The nanobody covers a mixed surface on a DUF1330 domain-containing protein from Pseudomonadota: a helical stretch bearing prolines and charged side chains, hydrophobic residues on nearby strands, and polar loops.

Target sequence: MAVVAGEKTWTAPSGMQDFKEKLMSAYVIANYNITNPEAYKAYPRVVGPTIFNHGGEILVADYNSEQSEAGGADVTIVLRFPSKDKAKEWYNSDEYQEIVALRTENSEGFMNFVDEFKMPG

Starting nanobody: QVQLVESGGGLVQAGGSLRLSCAASGRLDSNYFLAWFRRAPGKEREFVAAINASGRGTYYTDSVKGRFTISRDHAKNTVSLQMNSLRPEDTAVYYCAAIYLEWGADDDLDSWGQGTRVTVSA

In silico complex, binder last:
């Protein structure tokens, strides 16, 4: 929809950057049980900066997830990144890889990279 | 910060039992583990057992599995450690801890009790 003078097009360039970020959003979703809490406890203390430095944000870090069906785990992590590529860049970064074992060696579960849902049409 | 106060330590002969209790003052949020650590004379503090906020997740060091049981009472805001089949090597000062798992938390945010002494005689 276009309007004459005073149209919203001046907002579009600024909104294009925001619009692109929303359309390109991706998530990291993890669900796991901690198997060695003493060794694991350092992870949440150091992981934040690795995420922020690669454009991510922490949406969920819930250590007492309520399971309405069988098969889930107590810890749920949801991170948001501008894209799957940025999320993978974070995961594979030297910064993150230096600490990843604090989680992977002391928990059992999964971590997935997923795209944001887009309504059809 | 939460304050933690342990009780229930004492002298017991090998094969006996003790129940440790830890009272927490104030409400702990849901992103923590309550844990027991111990320090034997001349040794470093070591992990013994932990329980998550819901009480569903429990974890034990190998040397106490099958003998010790951690539990919590949400109404009393306490965590307990039932210690059965005690051995002389279980002799230590036992510490209650609240280990914060909040992302971005500093190491200084963990809370520790003052400890309760357990002595197991041969």
């Amino acid at each position: 929809m276009a309007v004459v003078a005073g149209e919203k097009t001046w907002t579009a360039p600024s909104g294009m950057q925001d619009f692109k970020e929303k359309l390109m959003s991706a998530y990291v979703i993890a669900n796991y049980n901690i198997t060695n809490p003493e060794a694991y406890k350092a992870y949440p203390r150091v992981v934040g900066p690795t995420i922020f430095n690669h454009g991510g944000e922490i949406l969920v870090a819930d250590y007492n997830s309520e399971q309405s069906e069988a098969g889930g785990a107590d810890v749920t992590i949801v991170l948001r990144f501008p894209s799957k590529d940025k999320a993978k860049e974070w995961y594979n970064s030297d910064e993150y890889q230096e600490i990843v074992a604090l989680r992977t060696e002391n928990s059992e579960g999964f971590m997935n990279f997923v795209d944001e849902f887009k309504m059809p049409g | 910060q939460v304050q933690l106060v342990e009780s229930g330590g004492g002298l017991v002969q090998a094969g006996g039992s003790l129940r440790l209790s830890c009272a927490a003052s104030g409400r702990l949020d849901s992103n923590y583990f309550l844990a027991w650590f111990r320090r034997a004379p001349g040794k470093e503090r070591e992990f013994v057992a932990a329980i998550n906020a819901s009480g569903r997740g429990t974890y034990y060091t190998d040397s106490v599995k099958g003998r010790f049981t951690i539990s919590r009472d949400h109404a009393k805001n306490t965590v307990s450690l039932q210690m059965n089949s005690l051995r002389p090597e279980d002799t230590a000062v036992y510490y209650c801890a609240a280990i914060y798992l909040e992302w971005g938390a500093d190491d200084d945010l963990d809370s520790w009790g003052q400890g309760t002494r357990v002595t197991v005689s041969a």

All structures and outcomes here are computed, not measured, with each effect judged by comparing predicted interfaces. Every variant is built on the template, the best design so far. Numbering is sequential along each chain and follows no antibody scheme.

I99→P, in the binder's CDR3, makes the modelled interface deteriorate sharply. Isoleucine rests against target K41, whereas the proline variant cannot be placed reliably. Proline removes a backbone NH and restricts the chain, so it may distort the base of the loop.

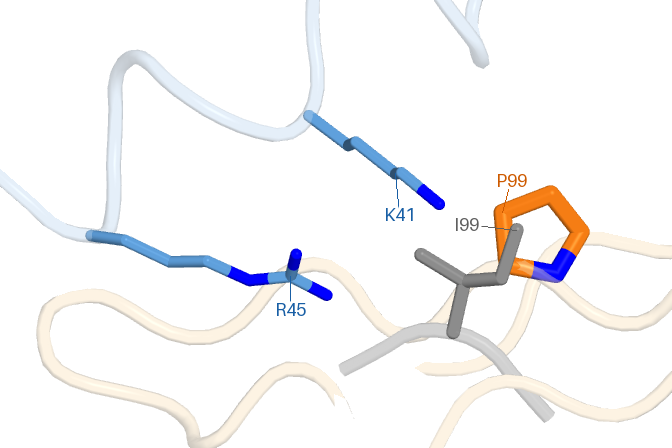
I99→P near target K41 and R45, with the old side chain gray, the new one orange and target residues blue. Only one of the repeated predictions is pictured each time, with dashes for its possible hydrogen bonds; the description keeps to bonds found in a majority of the models.

N31→Y in CDR1 with D106→Y in CDR3 ranks lower. Binder N31 lies against target Y63 and hydrogen-bonds to the backbone of A61 and Y63, while D106 only grazes target R45. The variant has no dependable pose. Losing the asparagine's bonds is a plausible cause, but either tyrosine could be responsible.

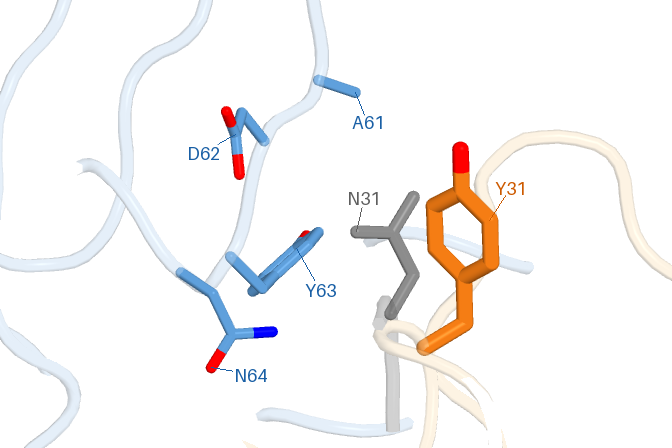
N31→Y beside target A61, D62, Y63 and N64.

Two CDR3 substitutions, Y100→L and D107→L, leave the ranking about level. Y100 bonds to target R45 through its backbone, and L100 merely brushes that residue. Position 107 makes no lasting contact in either form, suggesting that neither side chain matters much in this template, which is kept.

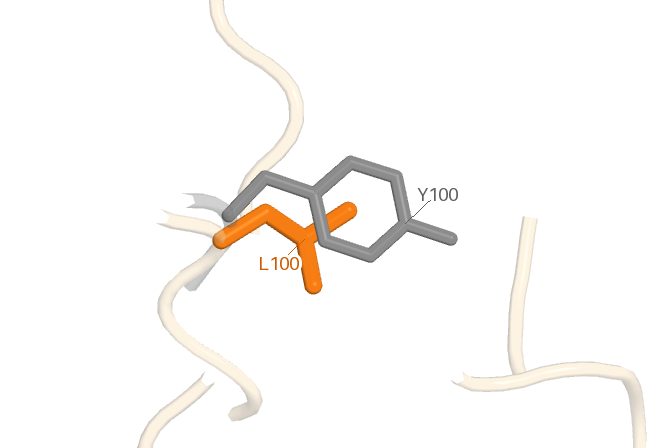
Y100→L, with no target residue near enough to draw.

With N52→D in CDR2 and A105→W in CDR3, the modelled interface deteriorates. N52 hydrogen-bonds to target D74, so aspartate would probably bring like charges together. Tryptophan adds bulk where alanine just reaches target R45. The resulting pose is too uncertain to confirm either explanation.

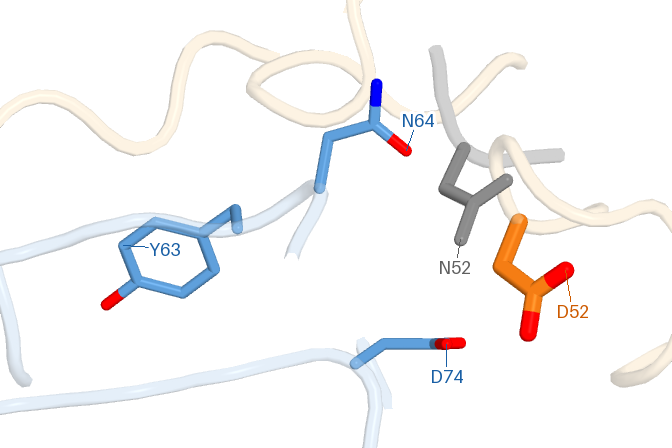
N52→D beside target Y63, N64 and D74.

D110→Q, in CDR3, makes little difference and is not retained. Salt bridges to target K41 and R45 give way to a hydrogen bond and packing with K41, while the backbone of binder E102 gains a bond to target R45. These contacts may offset the lost charge.

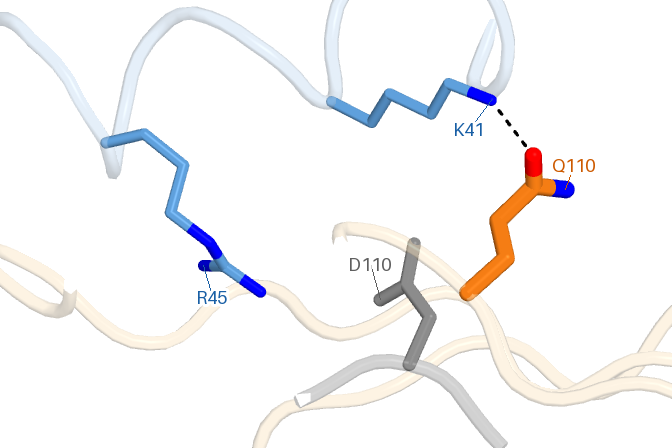
D110→Q beside target K41 and R45.

S54→T in CDR2 with G104→E in CDR3 ranks alongside the template, which stays in place. Position 54 loses its backbone bond to target N64, as does binder S30, while N31 gains a bond to that residue. E104 preserves glycine's backbone bond to target P44 and adds packing against G48 and F52. Gains and losses appear to balance.

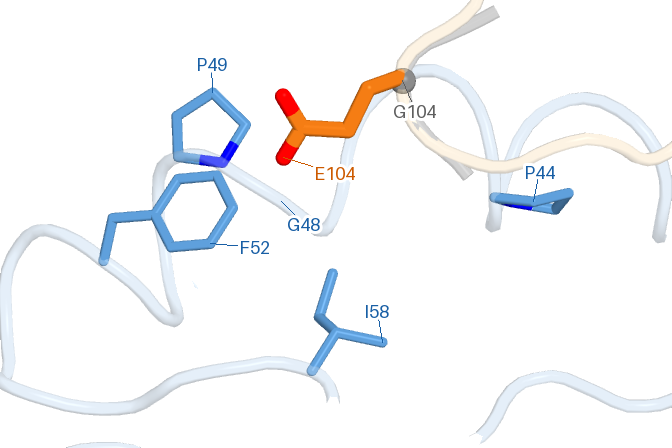
G104→E among target P44, G48, P49, F52 and I58.

The modelled interface improves with L101→I in CDR3. Leucine touches target Y40, K41, P44 and Y63, while isoleucine keeps to the aromatic Y40 and Y63. Elsewhere, binder framework R45 gains a salt bridge to target E38, and binder F47 and Y59 meet target N36 and N33, although binder N31 and Y59 also shed contacts. Branching closer to the backbone may seat the loop, and with it the nanobody, differently. This variant becomes the template.

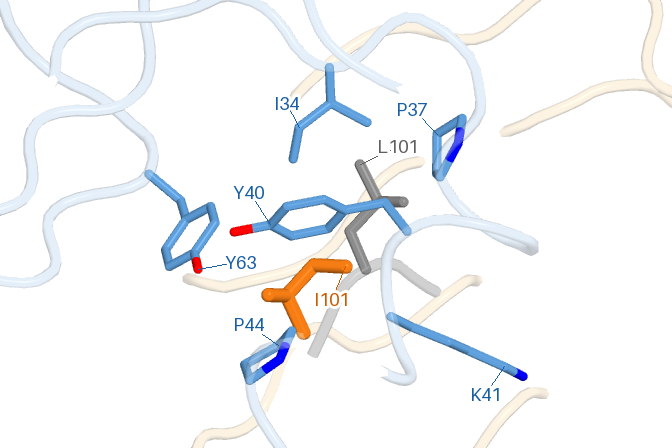
L101→I among target I34, P37, Y40, K41, P44 and Y63.

N52→R, in CDR2, ranks lower. Arginine replaces the hydrogen bond to target D74 with a salt bridge and also bonds to target N64 and the backbone of Y63. A positive charge seems well suited to this spot, and the contacts do not explain the decline.

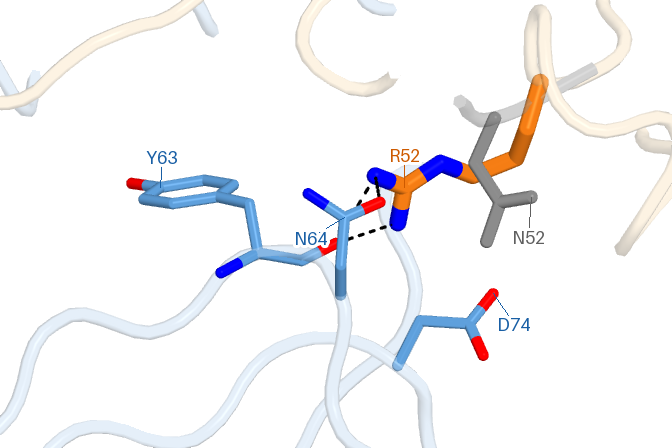
N52→R beside target Y63, N64 and D74.

Pairing N52→R with T58→P, also in CDR2, ranks far higher, and both enter the template. R52 again bonds to target Y63, N64 and D74, and now packs against D74 too. The pose shifts: binder S30 and N31 gain bonds to target N64 and binder R56 bridges to D74, while some contacts disappear, including the bond from binder W103 to target Y63.

Neither threonine nor proline at 58 holds a target contact, yet proline is all that separates this variant from the previous one. It may shape CDR2 so that arginine fits better, though its effect without arginine is untested.

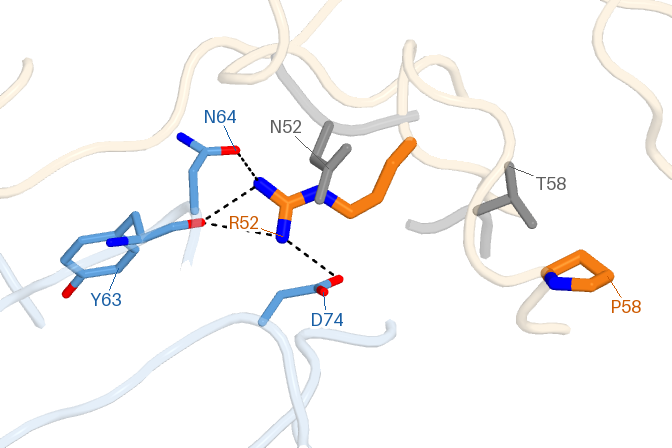
N52→R and T58→P with target Y63, N64 and D74.

G104→V, in CDR3, causes the modelled interface to deteriorate. Glycine skims target P44 and R45, while valine finds no stable partner. Binder W103 trades target G48 for I77, and D106 loses its backbone bond to target K41. Since glutamate is tolerated here on an earlier template, the trouble may be valine's branching near the backbone or the changed pose.

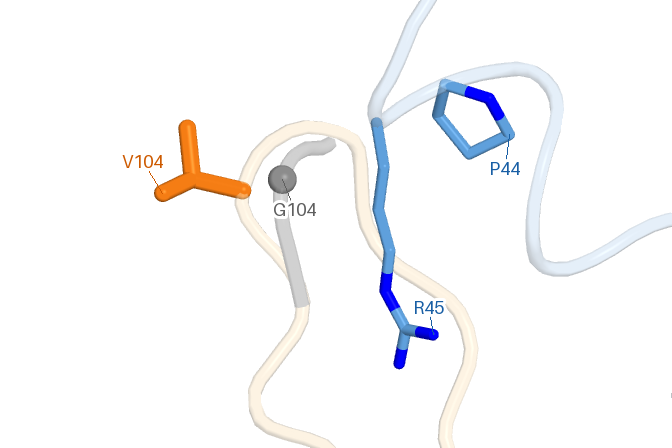
G104→V beside target P44 and R45.

A variant carrying R52→H in CDR2 and D107→F in CDR3 ranks far lower. In this template, R52 engages target Y63, N64 and D74, and D107 now forms salt bridges with target K41 and R45. No trustworthy pose emerges for the variant. Removing complementary charges from both loops is a likely cause, though their shares cannot be separated.

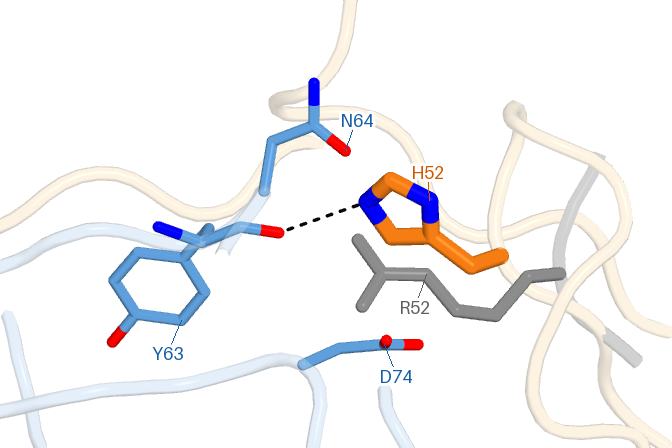
R52→H beside target Y63, N64 and D74.

With F33→Y in CDR1 and W103→F in CDR3, the modelled interface improves, and both are carried forward. Y33 retains phenylalanine's packing against target I34 and P37. Where W103 spreads across target P44, V47, G48, I58 and A61, F103 meets just G48 and I58. Binder G104 regains its backbone bond to target P44, while I101 loses touch with target K41. The smaller ring may let the loop settle, but neither substitution is tested alone.

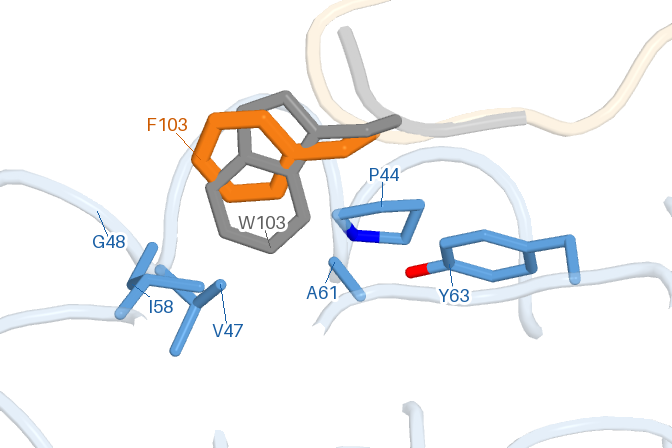
W103→F among target P44, V47, G48, I58, A61 and Y63.

Y33→H, in CDR1, leaves the modelled interface essentially unchanged, and the template keeps tyrosine. Histidine lies against the same target residues, I34 and P37, suggesting that a flat ring matters more here than the hydroxyl.

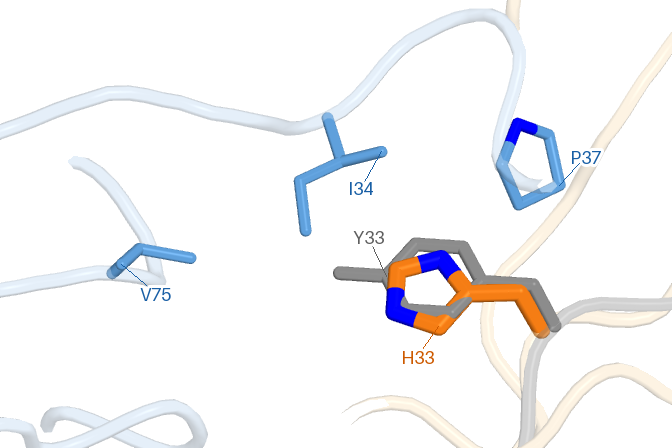
Y33→H beside target I34, P37 and V75.

Together, the CDR3 substitutions F103→L and D110→Q rank lower. Leucine keeps target I58 but exchanges G48 for P44 and A61. Q110 gives up the salt bridge to target K41 and scarcely reaches it or E38, while binder Y100 and D106 lose their backbone bonds to K41. D110→Q alone is neutral on an earlier template, but here either change could contribute.

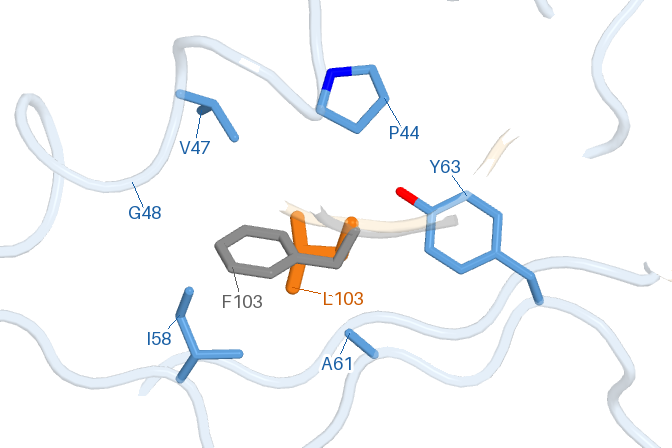
F103→L among target P44, V47, G48, I58, A61 and Y63.

With F103→Q alone, the modelled interface deteriorates. Glutamine bonds to the backbone of target P44 and touches P44 and A61, but abandons the ring's contacts with G48 and I58. A polar amide seems a poor exchange for an aromatic ring on this hydrophobic patch.

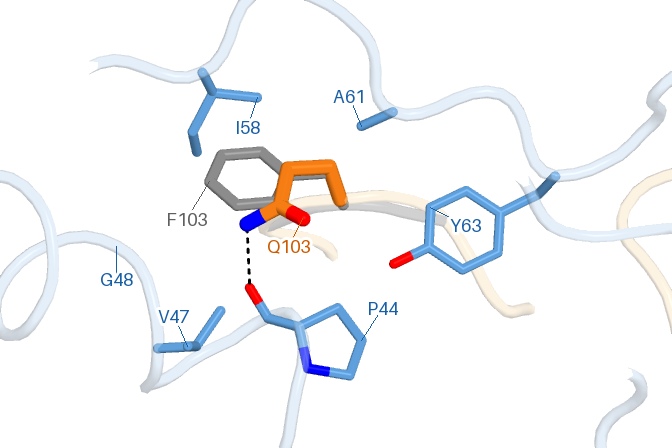
F103→Q among target P44, V47, G48, I58, A61 and Y63.

The best design combines F33→Y, N52→R, T58→P, L101→I and W103→F. It ranks far higher than the start, and its interface is predicted with confidence.

Its sequence: QVQLVESGGGLVQAGGSLRLSCAASGRLDSNYYLAWFRRAPGKEREFVAAIRASGRGPYYTDSVKGRFTISRDHAKNTVSLQMNSLRPEDTAVYYCAAIYIEFGADDDLDSWGQGTRVTVSA

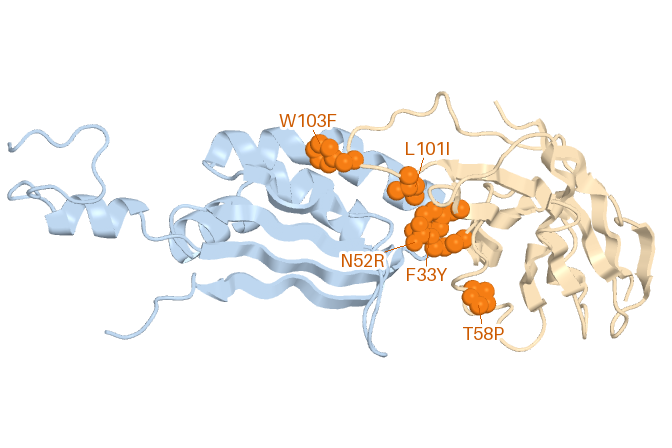
The final complex, with the target pale blue, the binder pale orange and side chains that differ from the start as orange spheres.

Against this target, the predictions favor compact hydrophobic packing from CDR3: isoleucine at 101 against target I34, P37, Y40 and Y63, and phenylalanine at 103 against target G48 and I58. A ring at binder 33, tyrosine or histidine, covers target I34 and P37. In CDR2, they favor arginine at 52 facing target Y63, N64 and D74, provided proline accompanies it at 58. Small polar residues at binder 30 and 31 bond to target N64.

Complementary charges complete the modelled interface, with binder R56 meeting target D74, binder R45 meeting target E38, and binder D107 and D110 meeting target R45 and K41, respectively. The predictions disfavor proline at 99, glutamine at 103 and valine at 104. On the weaker evidence of paired substitutions, they also caution against aspartate or histidine at 52, leucine at 103, and large aromatics at 31 or 105 to 107.